The target is the CRISPR-associated endoribonuclease Cas2 from Negativicutes.

Target sequence: MEFVAADERRYIVLVIYDIVDNKRRNRMVTCVERYGIRVQKSAFEAFLSKKKYERLVEETSRLIDLETDSLRIYLLADHTSVRSWGVGDRHIEDVIIF

Starting nanobody, with each chain numbered sequentially: EVQLVESGGGVVQPGRSLRLSCAASGFSWDFGSMHWVRQAPGKGLEWIGNILPASLTHYNPSLKSLVTISRDDSTNTLYLQMNSLRAEDTAIYYCARADEVVVIPDVSLLQYWGKGTLVTVSS

In silico complex, binder last:
Amino acid sequence: MEFVAADERRYIVLVIYDIVDNKRRNRMVTCVERYGIRVQKSAFEAFLSKKKYERLVEETSRLIDLETDSLRIYLLADHTSVRSWGVGDRHIEDVIIF
Amino acid sequence: EVQLVESGGGVVQPGRSLRLSCAASGFSWDFGSMHWVRQAPGKGLEWIGNILPASLTHYNPSLKSLVTISRDDSTNTLYLQMNSLRAEDTAIYYCARADEVVVIPDVSLLQYWGKGTLVTVSS
């Protein structure tokens, strides 16, 4: 058994961004959708290994313009739950409370 | 538990270079973001830049060509390299951390701060 299996811990990751330019925003959406699901226009959730989290951070942070845009990436606690309302896709993650 | 201790400050002549260090402990370098911030006498806090997981850096556009942020994982040390120092670079320099990745320079989002190291650029 590979010791890499000990790194299979997964993290609930929340990405929140505000990107002014339409082209950059579309590139961000394309990027984050490789990792998980977009839950709002500028919010994304994923369930990632540490290695994929690091890759996500690298790829998303390179897409923003510091003059006009913002990016924040959170790791959410294991016990987090959520309620959701309205039109929505099925989520892969468990319920998250903020 | 999170500890940040800056060092390397002092008096330097204009035009010279200086490297500041921040000894850091109590968190994982794999997550969050590390930052350098300065405060000149009588001025507000000015964000210098950050370093993220995978060693990606972002800099205040006004300082971009003058500074370099790096880290050494084997010694748990964050560095700020400053070149071509000017009198207006006189300030207290702080090492700071946020547990989330923060790319936009809003120093109010930084949760842990060192006590700072004074740099004086004087003839």
């Amino acid at each position: 058994m590979e010791f890499v299996a000990a790194d299979e811990r997964r993290y609930i990751v929340l990405v929140i961004y505000d990107i002014v330019d339409n082209k950059r925003r579309n590139r961000m959406v394309t990027c984050v959708e490789r990792y998980g699901i977009r839950v709002q226009k500028s919010a994304f959730e994923a369930f990632l290994s540490k290695k994929k989290y690091e890759r996500l951070v690298e790829e998303t942070s390179r897409l923003i313009d510091l003059e006009t845009d913002s990016l924040r990436i959170y790791l959410l606690a294991d016990h987090t739950s959520v309620r959701s309302w309205g039109v929505g896709d099925r989520h892969i993650e468990d319920v998250i409370i903020f | 538990e999170v500890q940040l201790v800056e060092s390397g400050g002092g008096v330097v002549q204009p035009g010279r270079s200086l490297r500041l260090s921040c000894a850091a402990s109590g968190f994982s370098w794999d997550f969050g973001s590390m930052h350098w911030v300065r405060q000149a006498p009588g001025k507000g806090l000015e964000w210098i830049g950050n370093i993220l997981p995978a060693s990606l850096t972002h800099y205040n556009p006004s300082l971009k060509s003058l500074v370099t942020i790096s880290r050494d994982d084997s010694t748990n040390t964050l560095y700020l390299q400053m070149n071509s120092l000017r009198a207006e670079d006189t300030a207290i320099y702080y090492c700071a951390r946020a547990d989330e990745v923060v790319v936009i320079p809003d120093v109010s989002l930084l949760q842990y701060w060192g006590k700072g190291t004074l740099v004086t650029v004087s003839s």

All structures and binding effects here are computed rather than measured, and may be mistaken.

Does changing the binder's Leu56 to Ile raise predicted binding? It does. In CDR2, leucine lies against the target's Glu58, Ser61 and Arg62, whereas isoleucine keeps only Glu58, so the contacts don't explain the gain. This candidate becomes the running best.

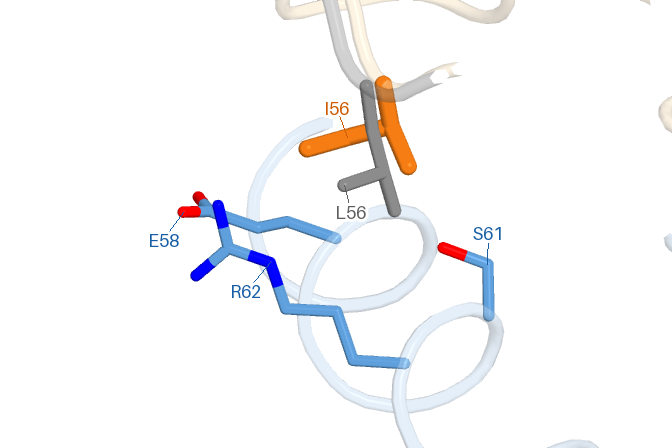
Leu56 to Ile, with the old side chain gray, the new one orange, and the target's Glu58, Ser61 and Arg62 blue. Each close-up shows one of several predicted models, with close polar atoms joined by dashes; the description keeps to bonds found in a majority of the models.

How does Val101 to Trp, in the binder's CDR3, look for binding? Very poor; predicted binding deteriorates sharply. Valine nestles against the target's Val57 and Ile73, and its backbone hydrogen-bonds to that of Ile73. With tryptophan the binder cannot be placed reliably, probably because the ring is too large for this spot between helix and strand. Val101 stays.

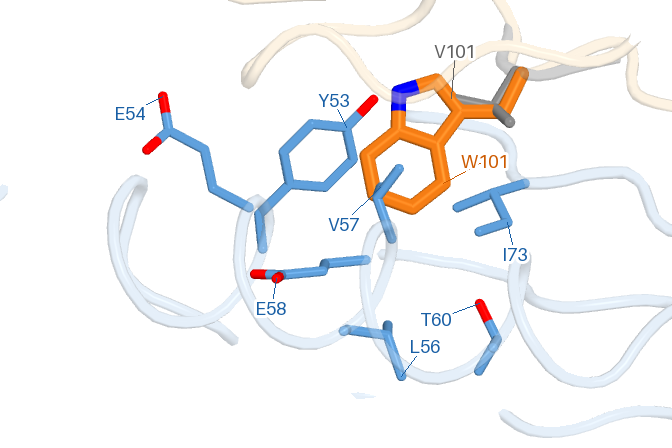
Val101 to Trp, overlaid on the earlier pose, with the target's Tyr53, Val57, Ile73 and neighbors.

Will Asp30 to Met and Phe31 to Met, both in CDR1, let the binder engage the target more strongly? No, less strongly, the prediction says. Met30 still touches the target's Lys50 but loses aspartate's salt bridge to it. Phe31 reaches the target's Tyr11, Lys50, Tyr53 and Leu75, while Met31 keeps only Leu75. A backbone hydrogen bond from binder Gly32 to target Tyr53 also goes. Either substitution could be responsible, and neither is kept.

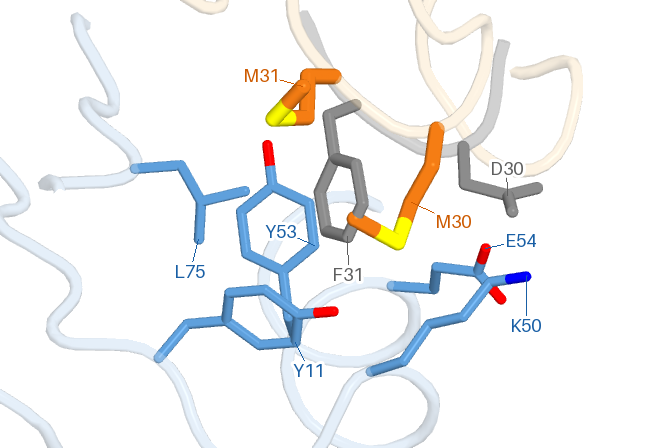
Asp30 to Met and Phe31 to Met, with the target's Tyr11, Lys50, Tyr53, Glu54 and Leu75.

Does Pro53 to Leu, in CDR2, make this a weaker binder? Not weaker, just about equivalent in the prediction. Proline grazes Tyr53, Glu54 and Val57 on the target's helix, and leucine presses against them. That gain may be offset elsewhere: binder Gly32 loses its hydrogen bond, and binder Leu52 and His58 ease off the target's Val57 and Leu66, respectively. Pro53 stays.

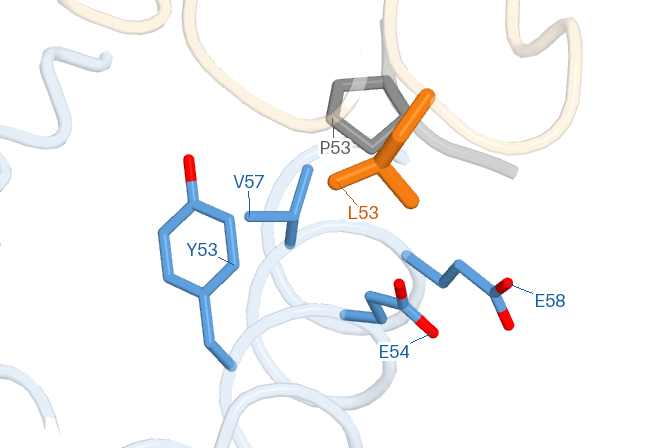
Pro53 to Leu, with the target's Tyr53, Glu54, Val57 and Glu58.

Would Glu100 to Trp, in CDR3, strengthen the binder's grip? No, it weakens the modelled grip. Both side chains rest on the target's Tyr74, but tryptophan gives up the salt bridge to target Arg72, a likely cost. Binder Phe31 also leaves target Lys50, and binder Gly32 loses its hydrogen bond. The running best keeps Glu100.

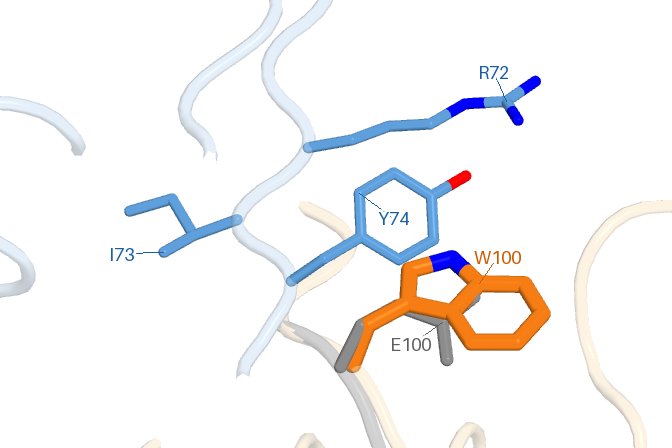
Glu100 to Trp, with the target's Arg72, Ile73 and Tyr74.

Does pairing Glu100 to Ile with Val103 to Trp in the binder raise predicted binding? It doesn't; it lowers it greatly, and no dependable complex emerges. Isoleucine cannot form the salt bridge to target Arg72. Tryptophan may crowd the place where Val103 meets the target's Ile64 and Leu71 and hydrogen-bonds to the Leu71 backbone. The two effects cannot be separated, and both substitutions are dropped.

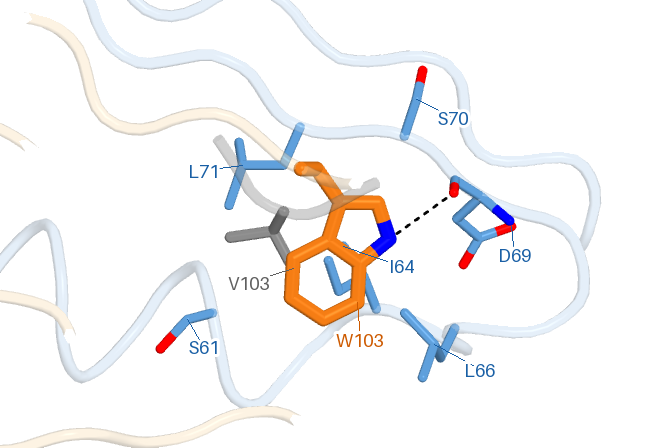
Val103 to Trp, with the target's Ser61, Ile64, Leu71 and neighbors.

How does the binder's Gly32 to Glu look? Very poor, with predicted binding far lower and the binder's placement uncertain. This CDR1 glycine lies close enough to target Tyr53 to hydrogen-bond through its backbone, so there may be little room for a side chain. Gly32 stays.

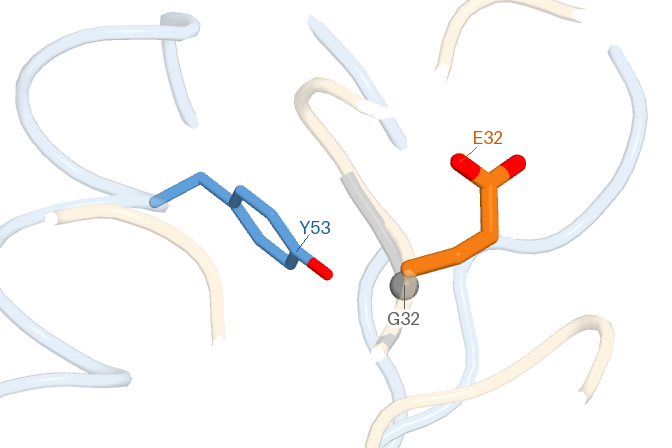
Gly32 to Glu, with the target's Tyr53.

Will His58 to Leu in CDR2, together with Leu109 to Asn in CDR3, let the binder engage more strongly? Yes, more strongly, as modelled. Histidine sits against the target's Ser61 and Leu66 and hydrogen-bonds to the Ser61 backbone, while Leu58 only brushes them. Asn109 leans on target Arg72 as leucine does. Binder Gly32 loses its hydrogen bond, but binder Pro53 and Ile56 settle onto the target's Tyr53 and Val57, respectively. This closer fit along the helix may explain the gain, though neither substitution can be credited alone. Both join the running best.

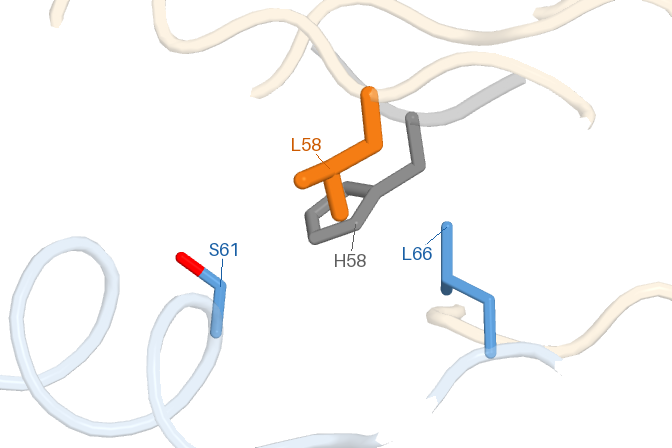
His58 to Leu, with the target's Ser61 and Leu66.

Might Pro105 to Val, in CDR3, make this a weaker binder? Yes, it is predicted to be weaker. Proline skims the target's loop residues Leu66 and Asp69, and valine skims only Leu66. Such light contacts explain little; perhaps proline's ring helps hold CDR3 in shape. Pro105 stays.

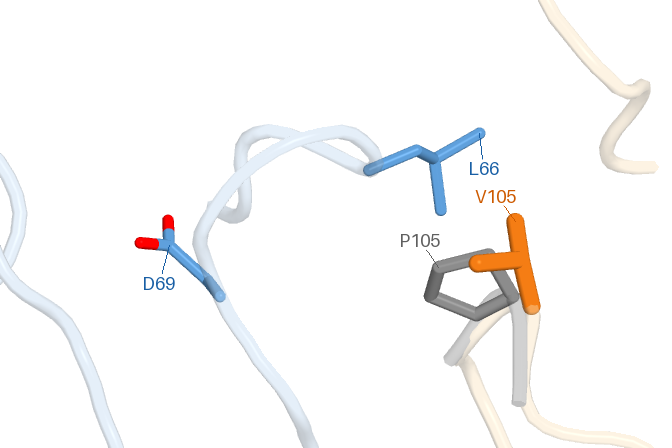
Pro105 to Val, with the target's Leu66 and Asp69.

Would Val101 to Leu tighten the binder's grip? No, the computed grip is far weaker, with no trustworthy bound arrangement. Leucine is hydrophobic too, but longer and differently branched. Taken with the tryptophan result, this suggests that the space by the target's Val57 and Ile73 suits a compact side chain. Val101 remains.

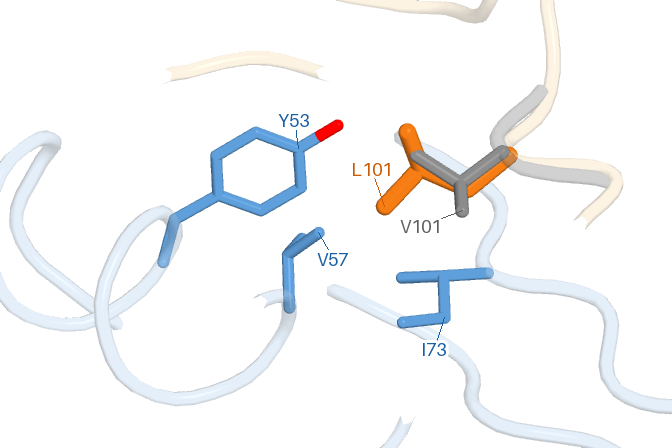
Val101 to Leu, overlaid on the earlier pose, with the target's Tyr53, Val57 and Ile73.

Do Ile56 to Val and Val103 to Asp in the binder together raise predicted binding? They don't; it falls steeply, and the complex becomes uncertain. Val56 shortens a side chain that touches the target's Val57 and Glu58, while Asp103 would put a charge against the target's hydrophobic Ile64 and Leu71. The charge seems the likelier problem, but this candidate doesn't isolate it. Neither is kept.

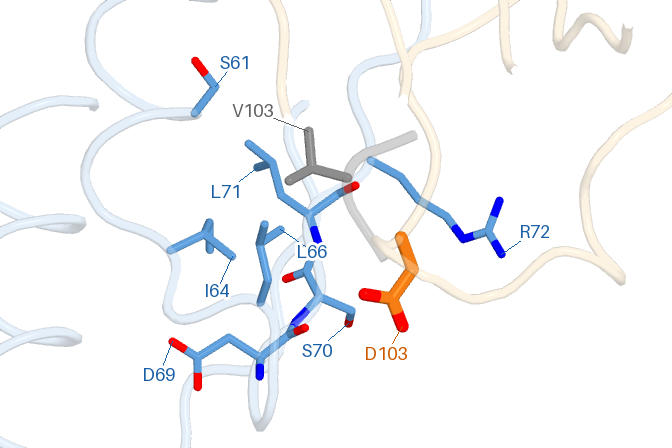
Val103 to Asp, overlaid on the earlier pose, with the target's Ile64, Leu71 and neighbors.

How does the binder's Phe31 to Leu look for binding? Very poor; modelled binding drops a long way, leaving no reliable placement. In the running best, phenylalanine spans the target's Tyr11, Tyr53 and Leu75. Leucine, like methionine earlier, lacks the broad aromatic face that this patch appears to favor. Phe31 stays.

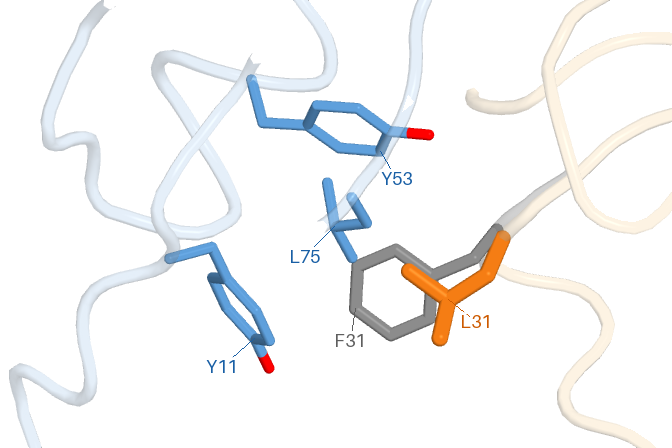
Phe31 to Leu, with the target's Tyr11, Tyr53 and Leu75.

Will Ile56 to Phe let the binder engage the target more strongly? No, far less strongly in the prediction, and where it would sit is unclear. Isoleucine fits against the target's Val57 and Glu58, and a rigid ring may be too bulky beside that helix. Ile56 stays.

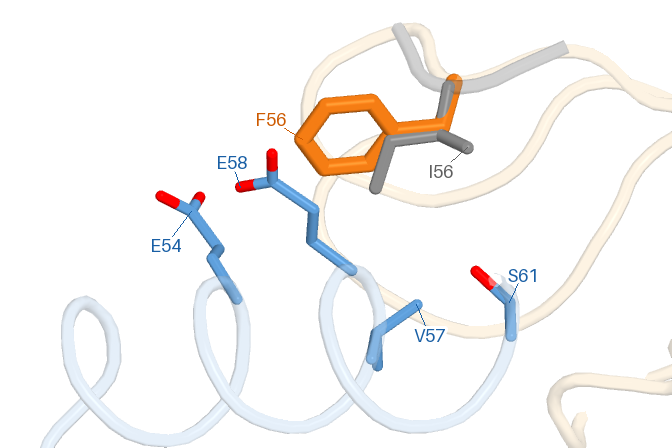
Ile56 to Phe, with the target's Glu54, Val57, Glu58 and Ser61.

Does Glu100 to Gln make the nanobody a weaker binder? Yes, a weaker one, as computed. Glutamine keeps the contact with target Tyr74 but loses the salt bridge to target Arg72, and the binder's framework Trp47 comes away from target Leu66. Because glutamine is nearly the same shape, this points to charge, in agreement with the tryptophan result. Glu100 remains.

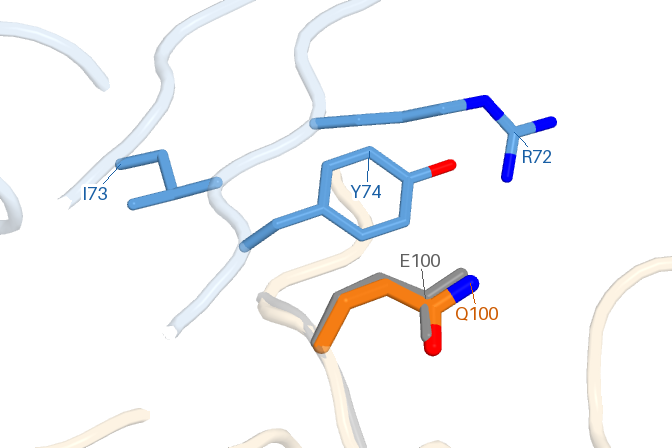
Glu100 to Gln, with the target's Arg72, Ile73 and Tyr74.

Would Ile104 to Ser, in CDR3, strengthen how the binder grips the target? Yes, it greatly strengthens predicted binding. Isoleucine lies against target Ser70, while serine only grazes that residue and target Leu66, so the contacts don't account for the gain. A small polar side chain may simply sit more comfortably here. Ser104 joins the running best.

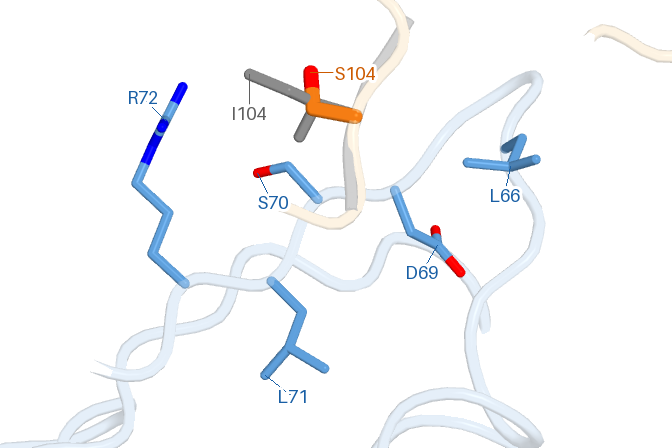
Ile104 to Ser, with the target's Leu66, Asp69, Ser70, Leu71 and Arg72.

Does the binder's Gly32 to Val raise predicted binding? It doesn't; it lowers it sharply. In the running best, glycine again hydrogen-bonds to target Tyr53, whereas valine finds no lasting contact. Binder Val101 also loses its hold on the target's Val57 and Ile73, suggesting that the added bulk shifts the interface. Binder Ser104 gains contact with target Ser70, binder Asn109 hydrogen-bonds to target Arg72, and binder Asp30 moves away from the like charge of target Glu54, but these evidently don't compensate. Gly32 stays.

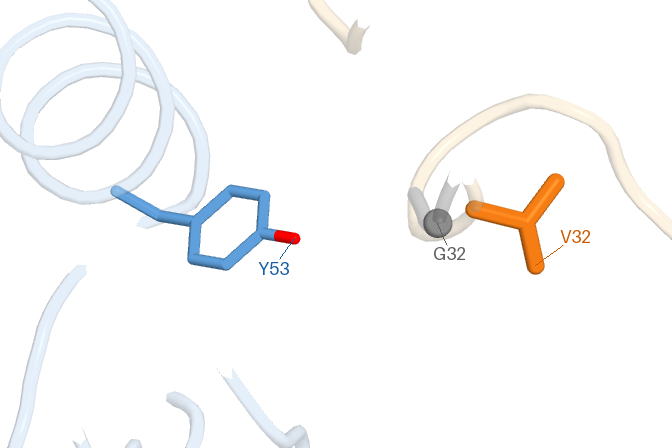
Gly32 to Val, with the target's Tyr53.

The best candidate overall carries Leu56 to Ile, His58 to Leu, Ile104 to Ser and Leu109 to Asn, and is predicted to bind far better than the start, with a confidently modelled interface.

Its sequence: EVQLVESGGGVVQPGRSLRLSCAASGFSWDFGSMHWVRQAPGKGLEWIGNILPASITLYNPSLKSLVTISRDDSTNTLYLQMNSLRAEDTAIYYCARADEVVVSPDVSNLQYWGKGTLVTVSS

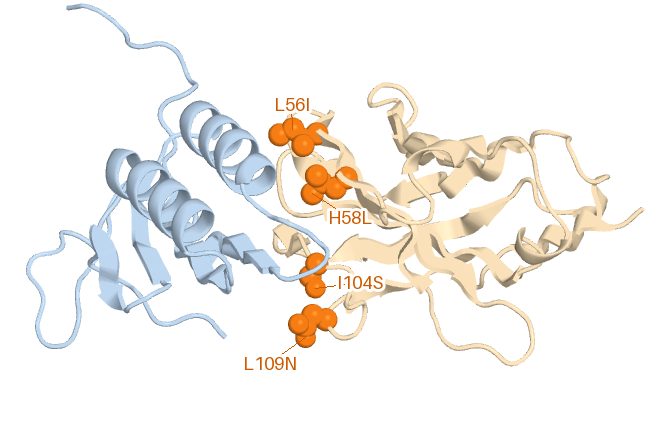
The whole final complex, with the target pale blue, the binder pale orange, and side chains that differ from the start as orange spheres.

Against this target, the predictions favor a CDR3 that pairs backbone to backbone with the target's strand at Leu71 and Ile73. Compact valines at binder positions 101 and 103 make that pairing and cover hydrophobic surface, while a negative charge at 100 meets target Arg72. Further along the binder's loop, serine is much preferred to isoleucine at 104, and proline to valine at 105.

In CDR1, the predictions favor an aromatic ring at 31 and glycine at 32, both beside target Tyr53. Binder Asp30 adds a salt bridge to target Lys50, though its value is not tested alone. Against the target's helix, isoleucine is the best residue tried at binder position 56, while the binder's Leu58 and Asn109 are supported only as a pair.

The binder changes to avoid, on these predictions, are enlarging Val101, giving position 32 a side chain, removing the ring at 31, adding one at 56 and neutralizing Glu100. Bulk or charge at 103 also looks unfavorable, although that evidence comes only from paired substitutions.